The target was sporulation protein YqfC from Clostridium.

Target sequence, possibly a single domain of the protein: MSRLERNKESKLEKLDIPKDIVLSFPKIEIIGRNEIRIENHKGIIIFDKQEIKLKTKVGVLKILGDNFNLLFMGGETLIIEGDLKSLEYEGGK

Starting minibinder sequence: MEKEITEKELDVAIALIFNFKDFNPEKAIEVAIEQIEKVKEQPPEELKEKVKERIEKYKKKPIGVRIPKEYNEFAFEFYKQLVKLANQ

Computed backbone of the complex, before any changes:
Amino acid sequence: MSRLERNKESKLEKLDIPKDIVLSFPKIEIIGRNEIRIENHKGIIIFDKQEIKLKTKVGVLKILGDNFNLLFMGGETLIIEGDLKSLEYEGGK
Amino acid sequence: MEKEITEKELDVAIALIFNFKDFNPEKAIEVAIEQIEKVKEQPPEELKEKVKERIEKYKKKPIGVRIPKEYNEFAFEFYKQLVKLANQ
Repeated sequence: MSRLERNKESKLEKLDIPKDIVLSFPKIEIIGRNEIRIENHKGIIIFDKQEIKLKTKVGVLKILGDNFNLLFMGGETLIIEGDLKSLEYEGGK
Repeated sequence: MEKEITEKELDVAIALIFNFKDFNPEKAIEVAIEQIEKVKEQPPEELKEKVKERIEKYKKKPIGVRIPKEYNEFAFEFYKQLVKLANQ
């Protein structure tokens, strides 16, 4: 098991297979405090200058800030610019 | 405020519909025409062919849309209409 697991992991790194494709987990990148990129969201719940809320496979993502602008949208990807204050999962309740 | 929808605004509207939490692909064209009419003064008949073409293009390849700051007010207004529709 340990030897097979190392070989499997090494092959995946060489093939550069993204794990989020298999699981469709959200991928969040934050650049400084002014740009947020979200991949693999499952829909926009709230879209406002001070709040963006997204469905994801692992819960509802709540993003709070000021002066939000949507720079890019498509293919389950969002790029947001603005003054980021907080980012949290509210859970699925 | 422009009375008729621009090509960029149409691209933004279609992308918002496809990214909406309650998206229904079977009604996408109908929703687009109805909700654009609520934020623009453009007759639905003039929109029909443009909307159909854009939706079919988006279905085949959901190419993203860049949104200049001046179009974000349209995006916020259009999204409000989508939310109102979902709450009916």

Nothing was measured in the laboratory: all structures and effects on binding were predicted by a model.

## Variant 1: N72H and A75L

The variant carrying N72H and A75L, both in binder helix 4, was predicted to bind more weakly than the starting design, which remained the template for further mutations. Binder Asn72 had rested against target Asn69 and hydrogen-bonded to the backbone of target Leu70; histidine kept only the Asn69 contact. Binder Ala75 had touched target Phe47, but the larger leucine found no steady partner, and the binder shifted. Either the lost bond or the added bulk could have been responsible.

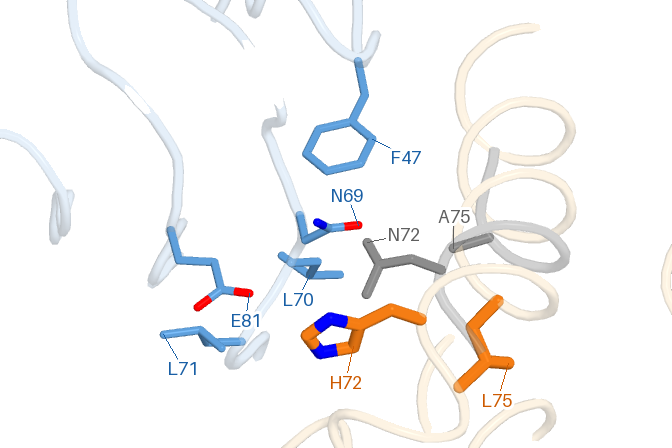
N72H and A75L, with old side chains in gray, new ones in orange, and target Phe47, Asn69, Leu70, Leu71 and Glu81 in blue. In every panel, a dashed line is a polar contact in that particular model; some don't hold up in repeat predictions, and the text doesn't count them.

## Variant 2: L16M, V65P and I67F

For this binder, L16M, V65P and I67F together hindered predicted binding. Binder Met16, in helix 1, kept leucine's contacts, and Phe67, in a binder loop, kept the backbone hydrogen bond to target Leu71. In the same loop, Pro65 lost the backbone bond that valine had made to target Met73. Proline lacks an amide hydrogen and restricts the backbone, making it a plausible cause, though it was not tested alone.

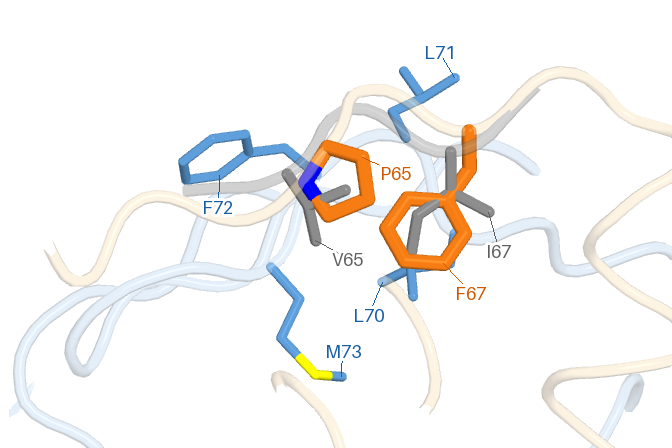
I67F and V65P beside target Leu70, Leu71, Phe72 and Met73.

## Variant 3: G64A

Once the binder acquired G64A, the modelled complex was more stable. Gly64, in the binder loop, had only grazed target Phe72, Met73 and Gly74. Alanine settled against Phe72, and neighboring binder Ile63 gained a backbone hydrogen bond to target Gly75. The methyl group probably supplied useful nonpolar surface and may also have steadied the loop. This variant became the template.

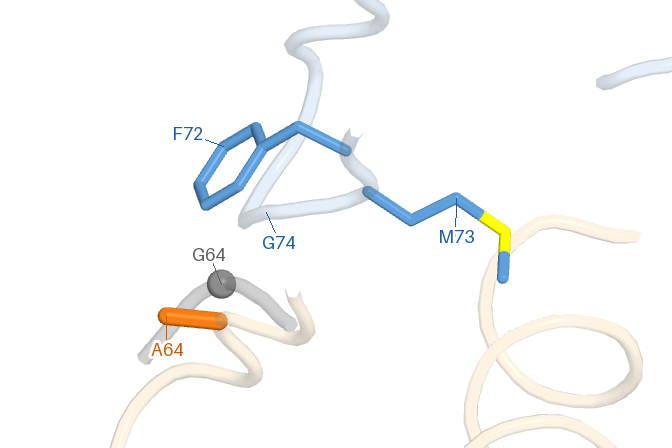
G64A beside target Phe72, Met73 and Gly74.

## Variant 4: F20H, I67Q and F76Y

According to the model, F20H, I67Q and F76Y likely diminished binding greatly. In the template, binder Ile67 had lain against target Leu70, Leu71 and Met73, and binder Phe76, in helix 4, against target Phe47, Asp48 and Lys49. Binder Phe20 had made only marginal contact. The variant could not be placed reliably, so its contacts were unknown. All three mutations added polarity, which may have suited these partly greasy surfaces poorly.

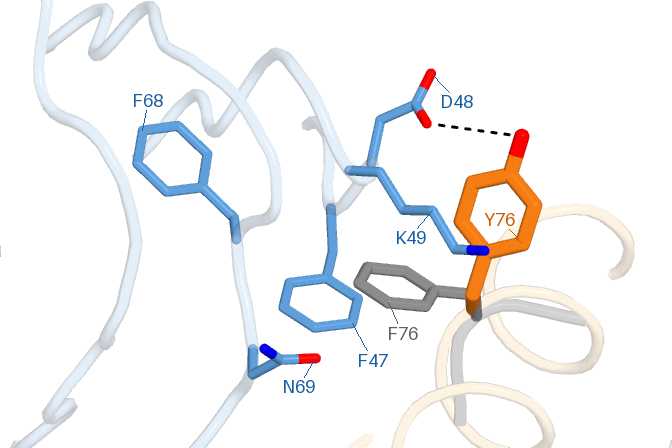
F76Y with target Phe47, Asp48, Lys49, Phe68 and Asn69.

## Variant 5: E4L and V12I

The predicted affinity conferred by E4L and V12I exceeded that of the template, and both were kept. Neither binder Leu4, near the amino terminus, nor Ile12, in helix 1, touched the target steadily, so direct contacts did not explain the gain. The binder did move: its Lys21 formed a salt bridge with target Glu76, and its Asn19 traded a hydrogen bond to target His41 for one to the backbone of target Gly75.

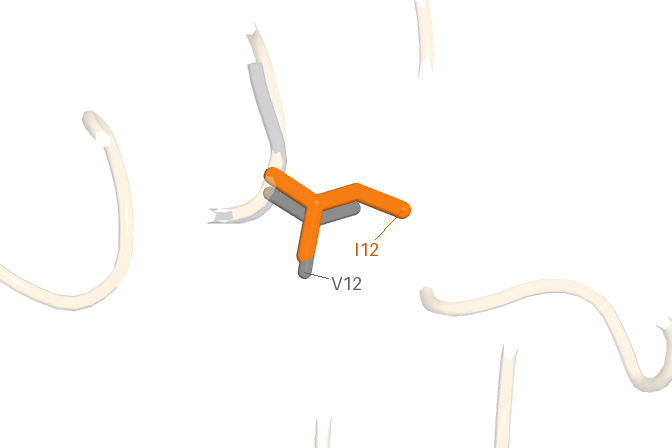
V12I, with the old binder laid onto the new pose and no target residue near enough to draw.

## Variant 6: L16K and F76L

The variant with L16K and F76L had far weaker predicted binding than the template. Binder Leu16 had leaned on target Met73, while binder Phe76 had occupied a site formed by target Phe47, Asp48, Lys49, Phe68 and Asn69. No dependable arrangement of the new complex emerged. A charge beside methionine and the loss of a broad aromatic ring were both plausible costs, but could not be separated.

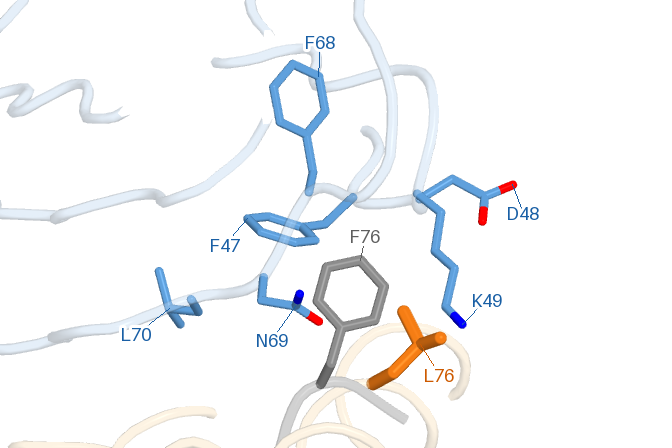
F76L with target Phe47, Asp48, Lys49, Phe68, Asn69 and Leu70.

## Variant 7: K21S and Y79V

For this binder, K21S with Y79V was about binding-neutral in the model, and the template was retained. Binder Ser21 gave up the salt bridge to target Glu76. In binder helix 4, Val79 still reached target Phe47 and Met73, but lost tyrosine's contacts with Ile44 and Leu70. Neither the salt bridge nor the ring appeared essential in this template.

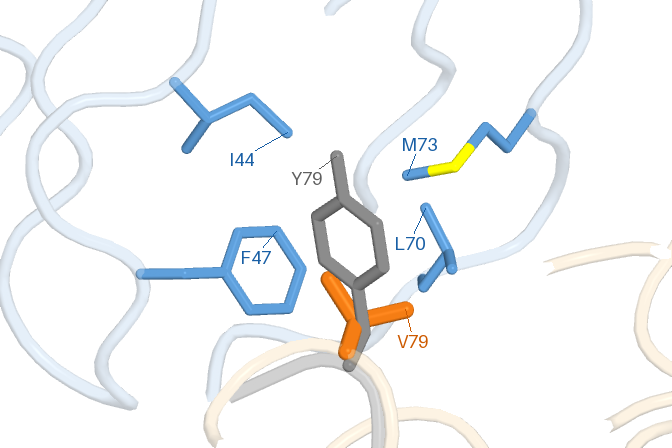
Y79V beside target Ile44, Phe47, Leu70 and Met73.

## Variant 8: F20T, Q35A and I67V

With F20T, Q35A and I67V, the complex was predicted to be more stable, and all three were carried forward. Binder Val67 preserved isoleucine's contacts with target Leu70 and Leu71, including the backbone bond, so a smaller branched side chain seemed sufficient. Binder Thr20 only brushed target Gly43 and Ile44, while position 35, in binder helix 2, had no steady partner before or after. Binder Lys21 gained contact with target Gly43, but these modest changes did not clearly account for the improvement.

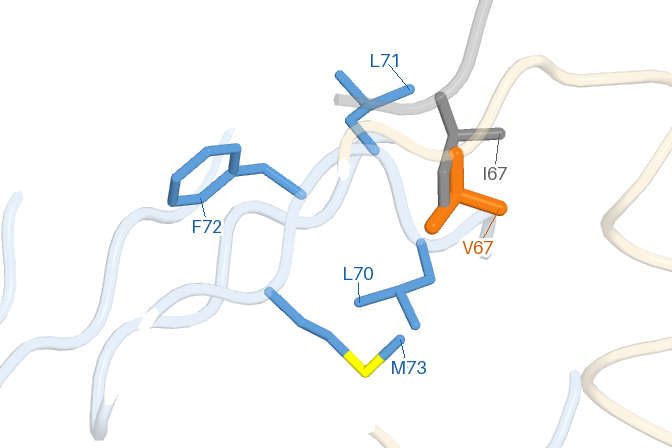
I67V beside target Leu70, Leu71, Phe72 and Met73.

## Variant 9: Y79I

The model indicated that Y79I likely diminished binding. In this template, binder Tyr79 had hydrogen-bonded to the backbone of target Ile44 and Ile45 while lying against Ile44, Ile46 and Phe47. Isoleucine touched target Phe47 and Met73 but had no hydroxyl to make those bonds. They had been absent from the template that tolerated Y79V alongside K21S, which suggested that tyrosine's value depended on how the binder sat.

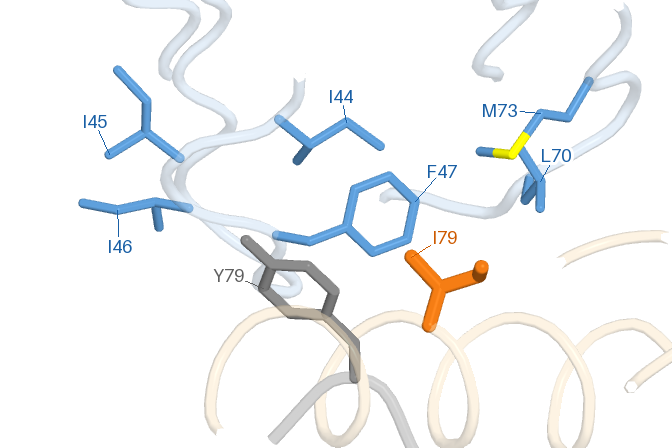
Y79I with target Ile44, Ile45, Ile46, Phe47, Leu70 and Met73.

## Variant 10: I12Y, K21L and V65I

The computed affinity with I12Y, K21L and V65I trailed that of the template by a wide margin. Binder Lys21 had contacted target Gly43, Ile45 and Lys55 and shared a backbone hydrogen bond with Ile44; leucine retained none of this. Binder Tyr12 found no steady partner, whereas Ile65 kept its backbone bond to target Met73 and added packing there. Release of the loop around binder position 21 may have contributed, although serine there had been tolerated in an earlier template.

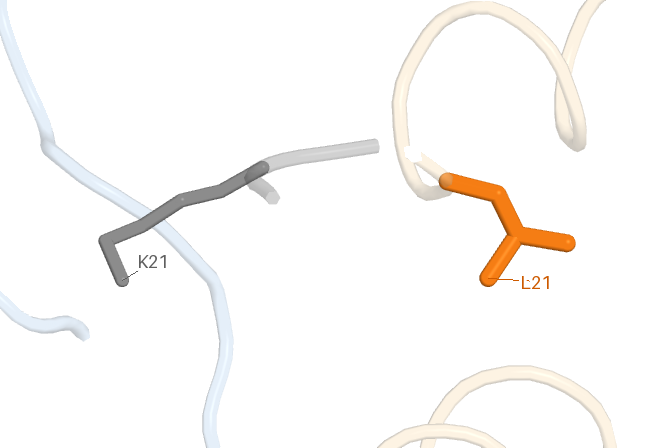
K21L, with the old binder superimposed on the new pose and no target residue within drawing distance.

## Variant 11: A15N and N19Q

Binding of the A15N and N19Q variant was predicted to be stronger, and it became the template. Both mutations lay in binder helix 1. Asn15 lost alanine's contact with target Met73. Binder Asn19 had engaged target His41 and Ile44, whereas Gln19 lay along target Met73 and Gly74 and hydrogen-bonded to the backbone of Gly75. Glycines leave the backbone accessible, which may have suited the longer amide, though the two mutations were not assessed separately.

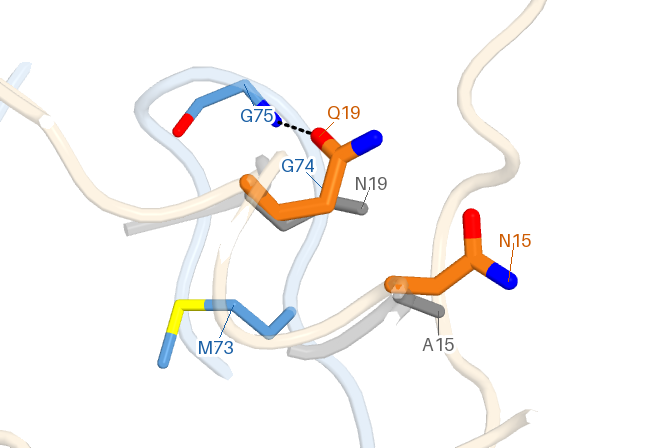
N19Q and A15N near target Met73, Gly74 and Gly75, with the old binder laid onto the new pose.

## Variant 12: L16A and Q19E

For this binder, L16A and Q19E severely hindered modelled binding. Binder Leu16 had spanned target Leu70 and Met73, but alanine reached only Met73. Binder Glu19 stayed beside target Gly74 and Gly75 without the hydrogen bond, perhaps because glutamate, unlike glutamine, has no side-chain donor. The losses extended further: binder Arg66 left target Phe72, and binder Lys80 no longer lay against target Phe47 and Asp48.

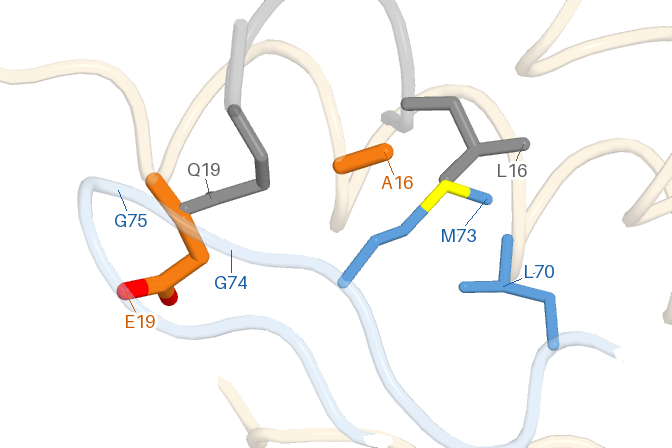
Q19E and L16A with target Leu70, Met73, Gly74 and Gly75.

## Variant 13: R66I and V83Y

When the binder took on R66I and V83Y, the predicted complex was less stable. Binder Arg66 had rested on target Phe72, which isoleucine only skimmed. Val83, in binder helix 4, had fitted against target Ile44, Ile45, Ile46 and Phe47, while tyrosine made just a glancing contact with Ile45. The binder shifted, pulling its Leu16 off target Leu70 and its Gln19 off target Met73 and Gly74. Tyrosine may have been too large for valine's site.

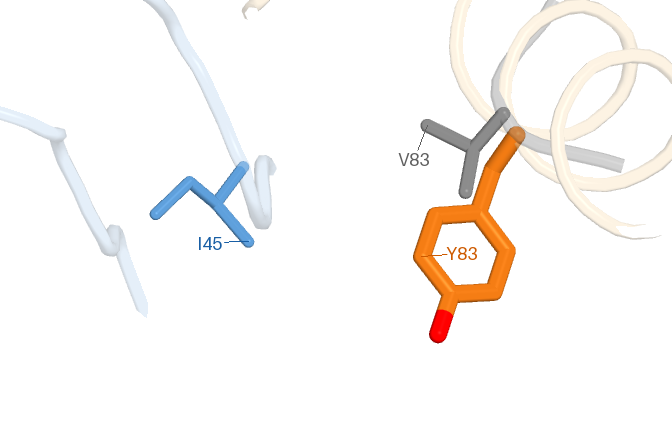
V83Y near target Ile45, with the old binder superimposed on the new pose.

## Variant 14: R66S and F76Y

By the model's account, R66S and F76Y likely weakened binding. Binder Ser66 scarcely reached target Phe72. Binder Tyr76 stayed against target Phe47, Asp48 and Lys49, but exchanged packing with Phe68 and Asn69 for a hydrogen bond to the Phe68 backbone. The binder shifted much as in the previous variant. Both had lost Arg66, hinting that its long side chain helped hold the binder in place; the added hydrogen bond did not make up for the losses.

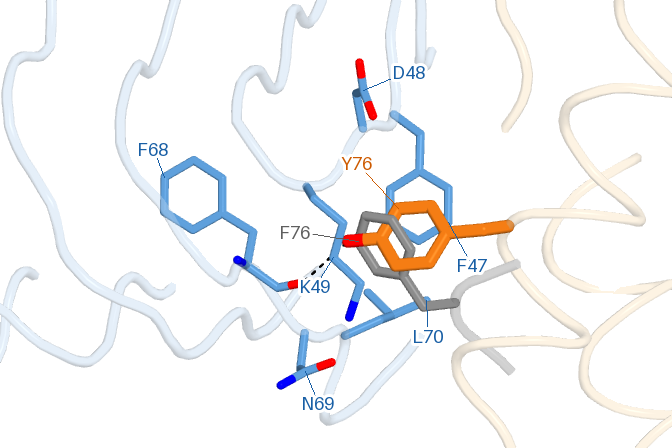
F76Y among target Phe47, Asp48, Lys49, Phe68, Asn69 and Leu70.

## Variant 15: K21Y and V83L

The expected affinity with K21Y and V83L fell short of the template's. Binder Tyr21 lost lysine's salt bridge to target Glu76, but contacted target Gly43, Ile45 and Lys55 and made a backbone bond to Ile44. Binder Leu83, like tyrosine earlier, merely grazed target Ile45, and the binder again moved. This supported a size limit at position 83, although a similar shift had also occurred with Val83 intact.

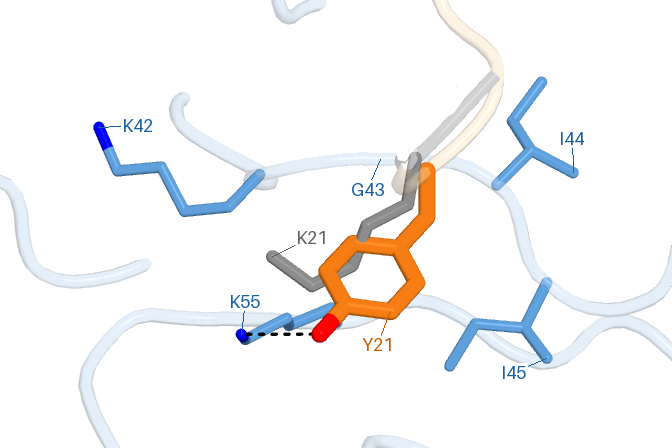
K21Y with target Lys42, Gly43, Ile44, Ile45 and Lys55, with the old binder laid onto the new pose.

## Variant 16: V65A and N87V

The V65A and N87V variant was predicted to bind far more weakly than the template. Binder Ala65 lost the backbone hydrogen bond to target Met73. Val87, in binder helix 4, touched target Ile45 but could not reproduce asparagine's hydrogen bond to its backbone. Either loss could have mattered. At binder position 65, valine and isoleucine had kept the bond while alanine and proline had not, suggesting that beta-branching helped hold the loop extended.

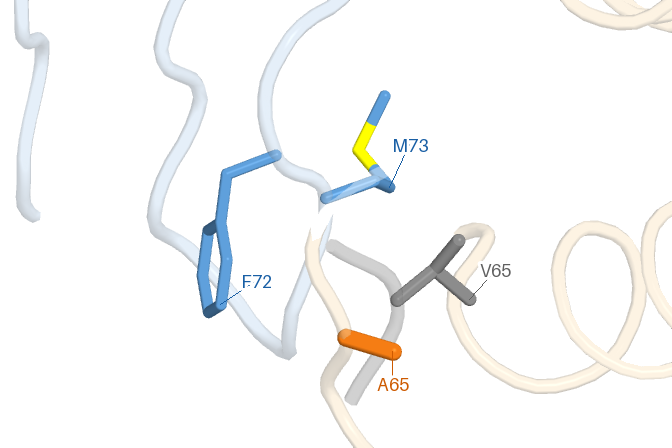
V65A beside target Phe72 and Met73.

## The resulting design and what the target favors

The best design was variant 11, which carried E4L, V12I, A15N, N19Q, F20T, Q35A, G64A and I67V. It was predicted to bind far better than the starting design, with a confidently modelled interface.

Final sequence: MEKLITEKELDIAINLIFQTKDFNPEKAIEVAIEAIEKVKEQPPEELKEKVKERIEKYKKKPIAVRVPKEYNEFAFEFYKQLVKLANQ

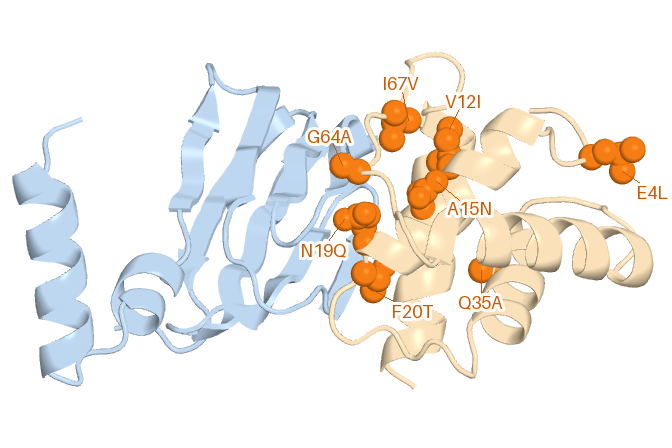
The whole final complex, with the target in pale blue, the binder in pale orange and side chains that differ from the start as orange spheres.

The predictions favor a binder loop that pairs its backbone with the target strand at Leu71 and Met73. In that loop they favor beta-branched side chains at 65 and 67, with Ala64 and probably Arg66 against target Phe72. Only G64A was an improvement isolated to one mutation.

In binder helix 1, they favor nonpolar Leu16 over target Leu70 and Met73, and a neutral amide, Gln19, reaching the backbone of target Gly75. Binder helix 4 covers the target from Ile44 to Lys49, using aromatic Phe76 and Tyr79, compact Val83, Lys80 for a salt bridge to target Asp48, and Asn87 for a hydrogen bond to the backbone of target Ile45.

Mostly on the evidence of combined mutations, the predictions disfavor proline or alanine at binder position 65, a charged or very small residue at 16, an acid at 19, a polar residue at 67, extra bulk at 83, and replacement of Arg66, Phe76 or Asn87. Binder positions 21 and 79 changed partners as the binder moved, so mutations there are best judged against the current pose.